# Side-chain replacements in a nanobody designed against Jg22431

The target was the Jg22431 protein of Pararge aegeria aegeria.

Target sequence, possibly a single domain: MNMSKTKIMSNAHVPRHPIIVGNSALEIVDEYIYLGHTIQLGRSNFEKEVNRRIQLGWAAFGKLRDIFSSKIPQCLKTKVFEQCVLPVMTYGSETWSLTMGLIRRLRVTQRAMERAMLGVSLRDQIRNEEIRRRTRVTDIAQRVAKLKWQWAGHIARRTDGRWGLKVLEWRPRTGKRSVGRPQTRWTDDIRRVAGSRWRQAAQDRALWNSLQKTYVQQWTSIG

Starting nanobody, numbered sequentially along the chain: EVQLVESGGGLVQPGGSLRLSCTTSTSILDFYVMGWYRQAPGKQRELVASIAPGGYTDYADSMKGRFTISRDNARNTVFLEMNNLTTEDTAVYYCNANSLDDYDRYYSYWGQGTQVTVSS

The predicted pose of the binder on its target:
């Protein structure tokens, strides 16, 4: 086991044995991302990962610039973006504690990429609504929300919830809270839609799938 | 309200260099496309360079190779490095921030401008 596993989402196939990082002991499970307090997957780590994903998304976009600036039909450019750029930006996003600030960062990045794809300058003062109509690419906020909802269902259905459920519902230790920003659990947004018994709701796949639209709208609707 | 303050303008000889700075009143660089525009006397304001959230840069064709836009998120600052200046570069240079947020009612902010004069 190497140090890189404690700073990024690790290989979910690794056995359940502790990893020592600095003075901290970690346990390796299929769901490493559940140990955010001791494996540096806390809120600061998610912010750095989001920054990295945005930069990797731009790199992927840049490698495809000739395709996006070519005369091929827009529907093919849209397909290339959705297959080659969006997945790079959203890799591992199901593990993130979503906030409106994080969603805003991803959304504005996509709007900039869409303008670059269309060859539209900011001087043209074309509204986002029109840009979205022209590109018809999947909204990144919608994609991230769907990934998290589907992942939550997967985790809730595991028969051995030893590590997954315990970590997901783990709260910050008692101590002084910072002024102005409430602490949130990874599940708080899920619970707003499915209730406190969300794990039981997830056992019914049809019900879980029916709630997905409501959950996604939590992050994609105008407030 | 977002406020933009430009600095670094001044008088420089042909062939010289200047570095313009634009400091924002709040941390916006992850949410706004930042740009430098210029306006020479009697001419329309024109884009010089822009930098998107995440660092993607774009330049007007006439500026390629001489001007470089960059940013420092920790200091809320965007820079324009201008090299090999000619008298045709004399203008007021403006910093601009465009929100790409679907819900931002005020999607464009401008600084007051900084004068760049290239003469012997």

All structures and effects on binding were computed, and none was tested by experiment.

## 1. D102→N

The starting nanobody served as the first template, meaning the best design so far. Its CDR3 residue D102, replaced here with asparagine, formed a salt bridge with target R111 and a hydrogen bond with target N128.

Weaker binding was computed for D102→N, and the template was kept. The new complex could not be modeled reliably. Since asparagine has nearly the shape of aspartate, loss of the negative charge beside target R111 was a plausible cause.

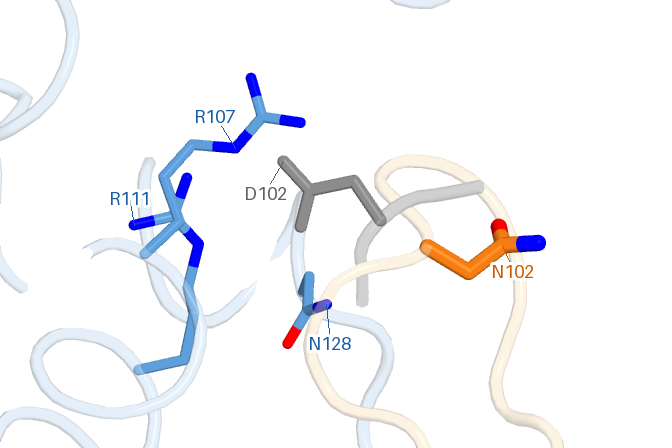
Binder D102→N near target R107, R111 and N128, with the old side chain gray, the new one orange and target residues blue. Each close-up shows one of several predicted models, with close polar atoms joined by dashes; only those that persist from model to model count as bonds in the text.

## 2. P53→L

In CDR2, leucine replaced P53, which lay against target V108 and hydrogen-bonded through its backbone to target W58.

This replacement was predicted to be strongly destabilizing for binding and was discarded. No dependable binding geometry emerged. The proline ring may have held the backbone in position for its hydrogen bond, whereas leucine is less constrained and needs more room.

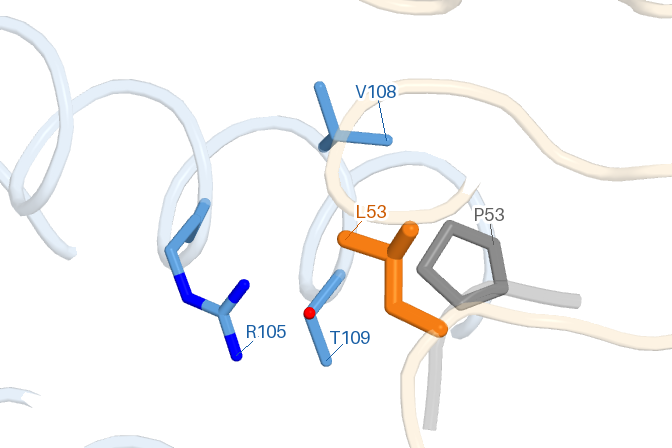
Binder P53→L beside target R105, V108 and T109.

## 3. S99→T

S99 in CDR3, which only grazed target R104, was replaced with threonine.

Against the template, the computed outcome was strongly negative for binding, so serine stayed. The design's placement on the target was uncertain, and the slight original contact did not explain so large an effect. Threonine's extra methyl group may have crowded the loop just before binder L100, a central interface residue.

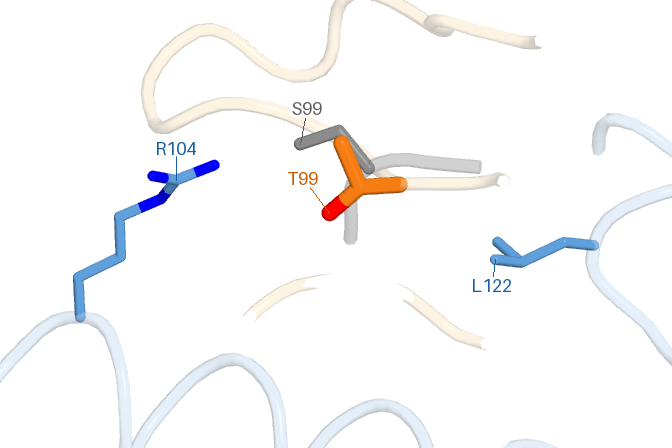
Binder S99→T with target R104 and L122.

## 4. Y103→D

Aspartate replaced Y103, a CDR3 residue in marginal contact with target R107, T220, S221 and I222.

Given Y103→D, the binder was expected to bind worse, and the template stood. The new contacts could not be assigned with confidence. Another negative charge directly after binder D101 and D102 may have disturbed the loop, even with a target arginine nearby.

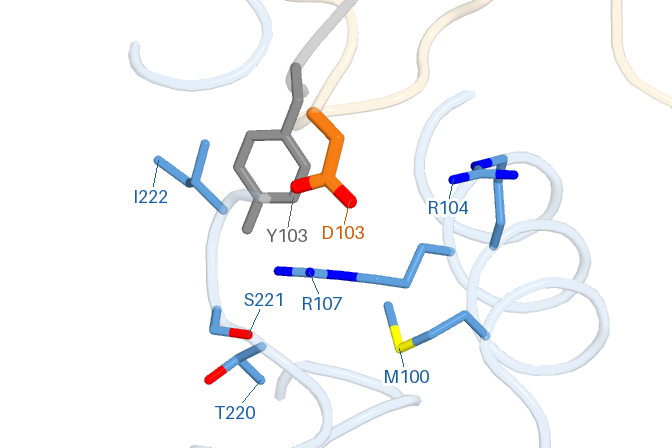
Binder Y103→D among target R104, R107, T220, S221 and I222.

## 5. Y103→N

The same tyrosine, at the fringe of target R107 and T220 to I222, was next replaced with asparagine.

The prediction was that Y103→N would leave binding about the same, and it was not adopted. N103 formed a hydrogen bond to the backbone of target I222. The aromatic ring thus seemed dispensable, which pointed to charge as the likelier problem with aspartate.

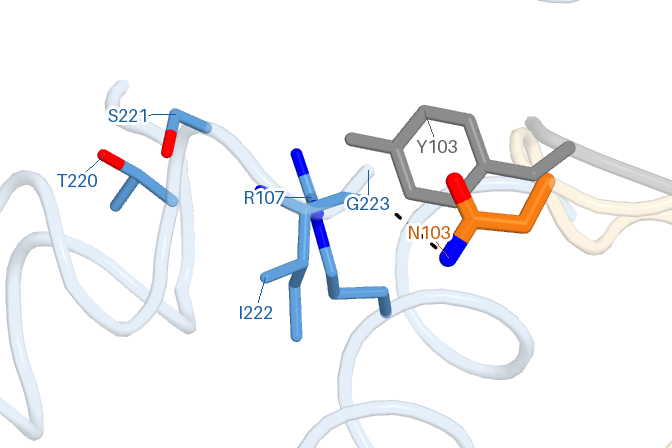
Binder Y103→N with target R107 and T220 to G223.

## 6. P53→I

Isoleucine replaced the CDR2 proline that contacted target V108 and made a backbone hydrogen bond to target W58.

Much weaker binding was computed for P53→I, and proline was retained. As with leucine, modeling gave no trustworthy complex. Hydrophobicity alone was apparently insufficient here, and both results suggested a need for proline's compact shape or restricted backbone.

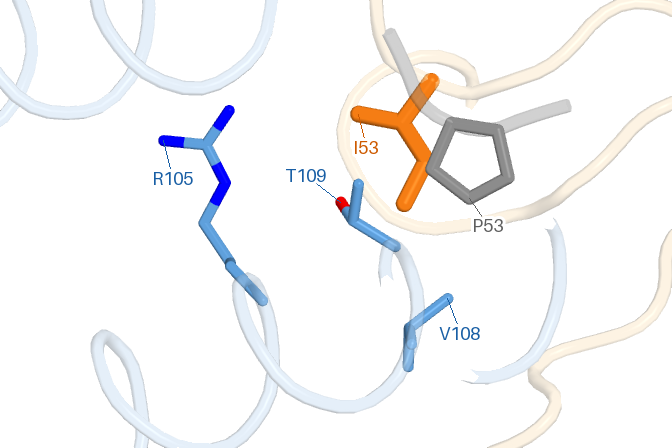
Binder P53→I beside target R105, V108 and T109.

## 7. Y107→P

Proline replaced Y107, which lay late in CDR3 and had no persistent contact with the target.

The replacement was predicted to stabilize binding, and this design became the template. P107 made no lasting contact either, but binder D30 in CDR1 now rested against target R105. The benefit was probably indirect, perhaps because proline restricted CDR3 to a shape suited to the target.

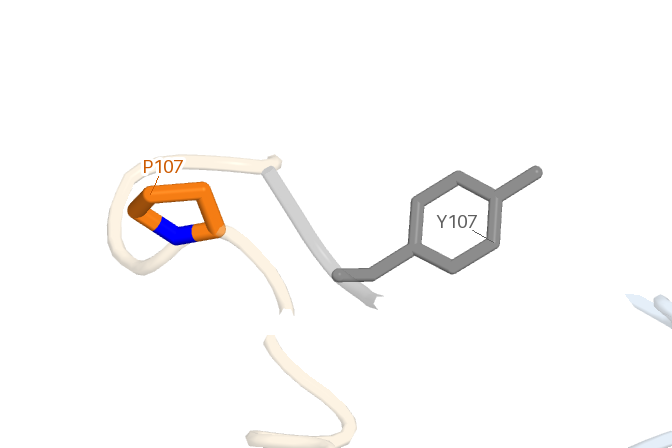
Binder Y107→P, with no target residue near enough to be drawn.

## 8. Y56→N

In the new template, CDR2 residue Y56 lay against target W58 and F61 and hydrogen-bonded to target R65. It was replaced with asparagine.

Relative to that template, the computed outcome was positive for binding, and N56 was carried forward with P107. Asparagine kept only the contact with target W58, and a salt bridge between binder D58 and target R65 also disappeared. These losses did not explain the gain, although a smaller side chain may have let CDR2 settle more comfortably against the tryptophan.

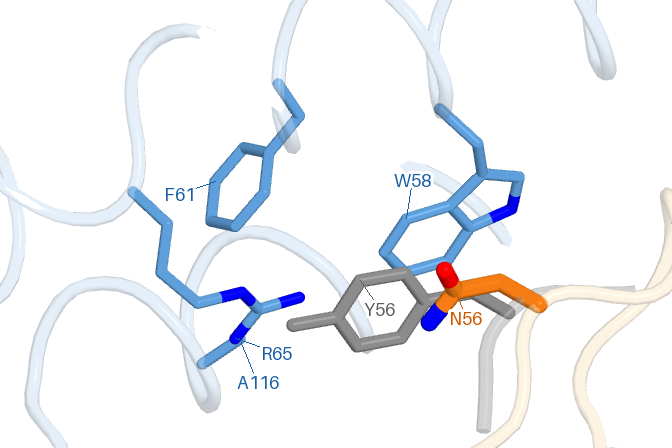
Binder Y56→N with target W58, F61, R65 and A116.

## 9. Y103→G

By this stage, binder Y103 touched target S221 and hydrogen-bonded to the backbone of target T220. Replacement with glycine removed its side chain altogether.

With Y103→G, the binder was expected to bind better, and G103 joined N56 and P107 in the template. Glycine had no stable contact of its own, but binder L100 gained a backbone hydrogen bond to target R111 and recovered its packing against target R115. Glycine's backbone freedom may have helped seat the loop in a way unavailable to asparagine or aspartate, although those had been tried on an earlier template.

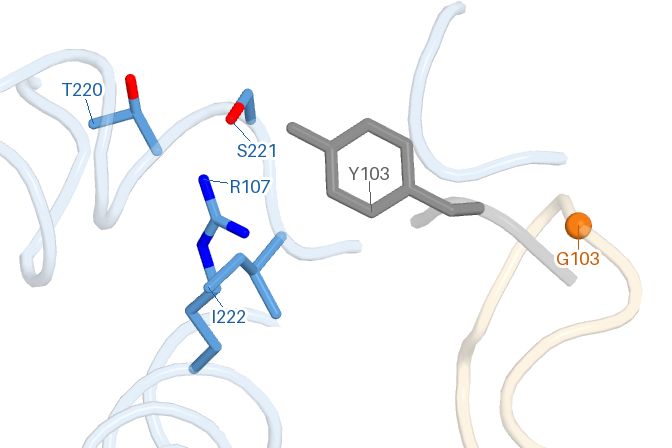
Binder Y103→G near target R107, T220, S221 and I222.

## 10. G54→S

Serine replaced G54, a CDR2 residue that lightly brushed target I54, Q55 and W58.

Modeling indicated that G54→S would severely compromise binding, so glycine remained. No reliable arrangement of the complex was found. Even a small side chain may have been too much so near the target helix, or the CDR2 turn may have required backbone angles that favor glycine.

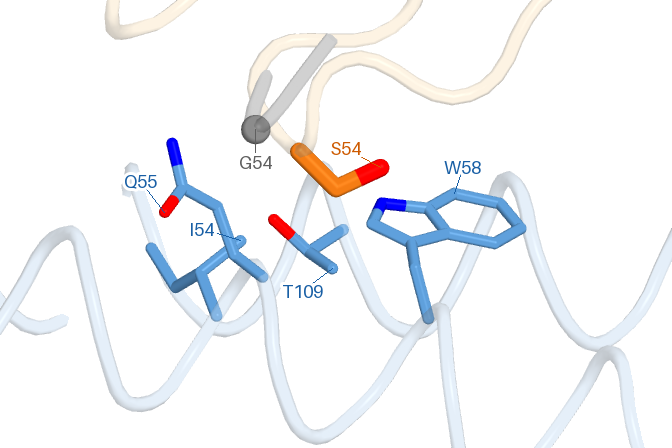
Binder G54→S laid onto the template's pose, with target I54, Q55, W58 and T109.

## 11. Y106→R

Y106 in CDR3, which rested against target R104, was replaced with arginine.

Far weaker binding was computed for Y106→R, and the design was set aside. R106 had no sustained target contact. Elsewhere, binder L100 lost its backbone hydrogen bond to target R111, and binder D102 lost its contacts with target R127 and the N128 backbone. Binder D101 and D102 gained salt bridges to target R104 and R111, respectively, and D102 made a different hydrogen bond to target N128.

A positive charge near target R104 was probably repelled, shifting the loop, and the new salt bridges apparently could not compensate.

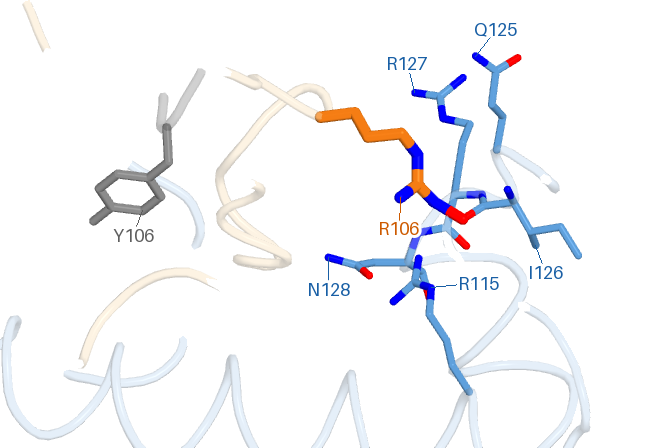
Binder Y106→R, with the old binder laid onto the new pose, near target R115 and Q125 to N128.

## 12. D30→S

Serine replaced D30, the CDR1 residue that had come to lie against target R105.

This replacement was predicted to destabilize binding greatly and was not kept. The complex was too uncertain for new contacts to be read. Aspartate may have offered favorable charge beside the arginine, although the modeled contact had been packing rather than a salt bridge.

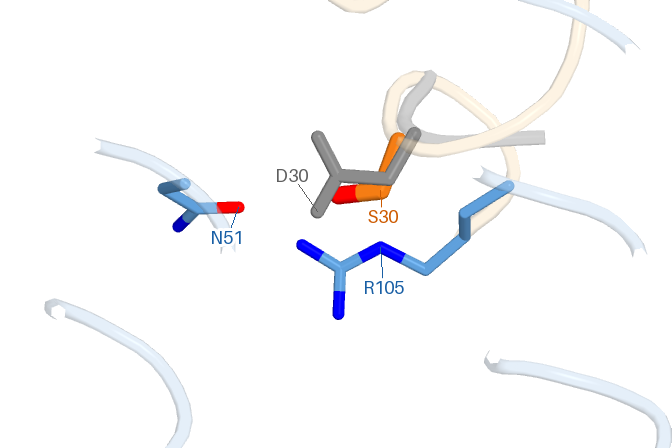
Binder D30→S laid onto the template's pose, with target N51 and R105.

## 13. Y106→F

Binder Y106, still lying against target R104, was replaced with phenylalanine, which lacks only the hydroxyl group.

Compared with the template, the computed outcome was essentially flat for binding, and tyrosine stayed. F106 kept the contact with target R104 and also reached target I222, while binder Y32 lost its hydrogen bond to R104. Taken with the arginine result, this suggested that the aromatic ring mattered more than the hydroxyl.

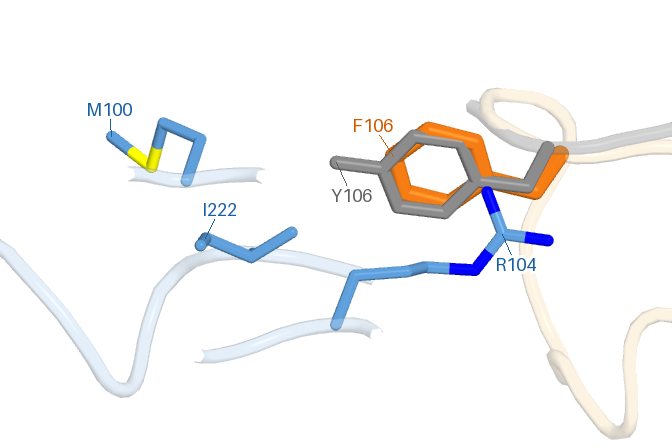
Binder Y106→F with target M100, R104 and I222.

## 14. D102→L

In the current template, binder D102 lay against target R127 and N128 and hydrogen-bonded to the backbone of target N128 and E129. It was replaced with leucine.

Given D102→L, the binder was expected to bind far worse, and aspartate was retained. The design could not be placed confidently on the target. Leucine's side chain cannot form hydrogen bonds, and the earlier setback with asparagine suggested that this position preferred the charged carboxylate even over a similar polar group.

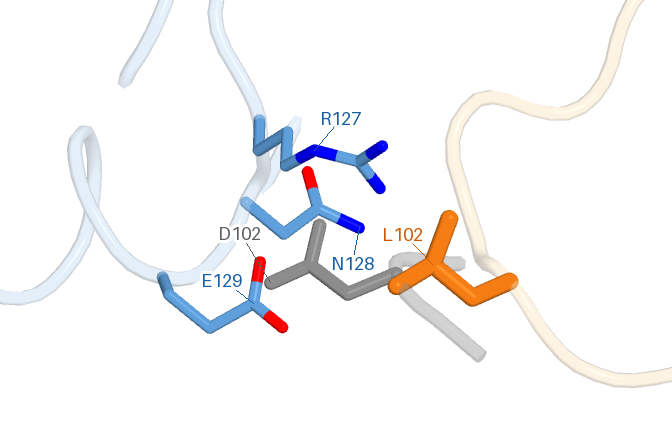
Binder D102→L beside target R127, N128 and E129.

## The final design and the target's preferences

The best design overall was design 9, which combined Y56→N, Y103→G and Y107→P. It was predicted to bind far better than the starting nanobody, and its interface was modeled with confidence.

Final sequence: EVQLVESGGGLVQPGGSLRLSCTTSTSILDFYVMGWYRQAPGKQRELVASIAPGGNTDYADSMKGRFTISRDNARNTVFLEMNNLTTEDTAVYYCNANSLDDGDRYPSYWGQGTQVTVSS

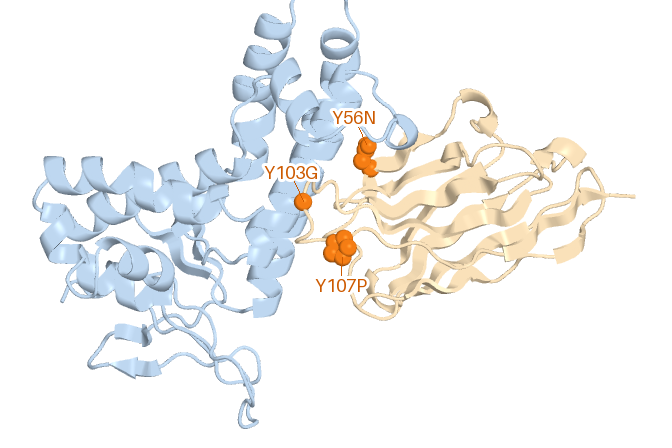
The whole final complex, with the target pale blue, the binder pale orange and the side chains that differ from the start as orange spheres.

All three binder loops carried the modeled interface. In CDR1, D30, F31 and Y32 covered target R104 and R105, while V33 met target L122. In CDR2, A52, P53 and N56 gathered around target W58. In CDR3, L100 lay against target R111, A112 and R115, D102 engaged target R127 to E129, R105 touched target I222, and Y106 met target R104.

Against this arginine-rich surface, the predictions favored a binder with aspartate at 30 and 102, an aromatic ring at 106, proline at 53, glycine at 54 and asparagine rather than tyrosine at 56. They also favored glycine at 103 and proline at 107, probably for their influence on loop shape. They argued against bulkier side chains at 53, 54 and 99, negative charge at 103, arginine at 106, and giving up the aspartate at either 30 or 102.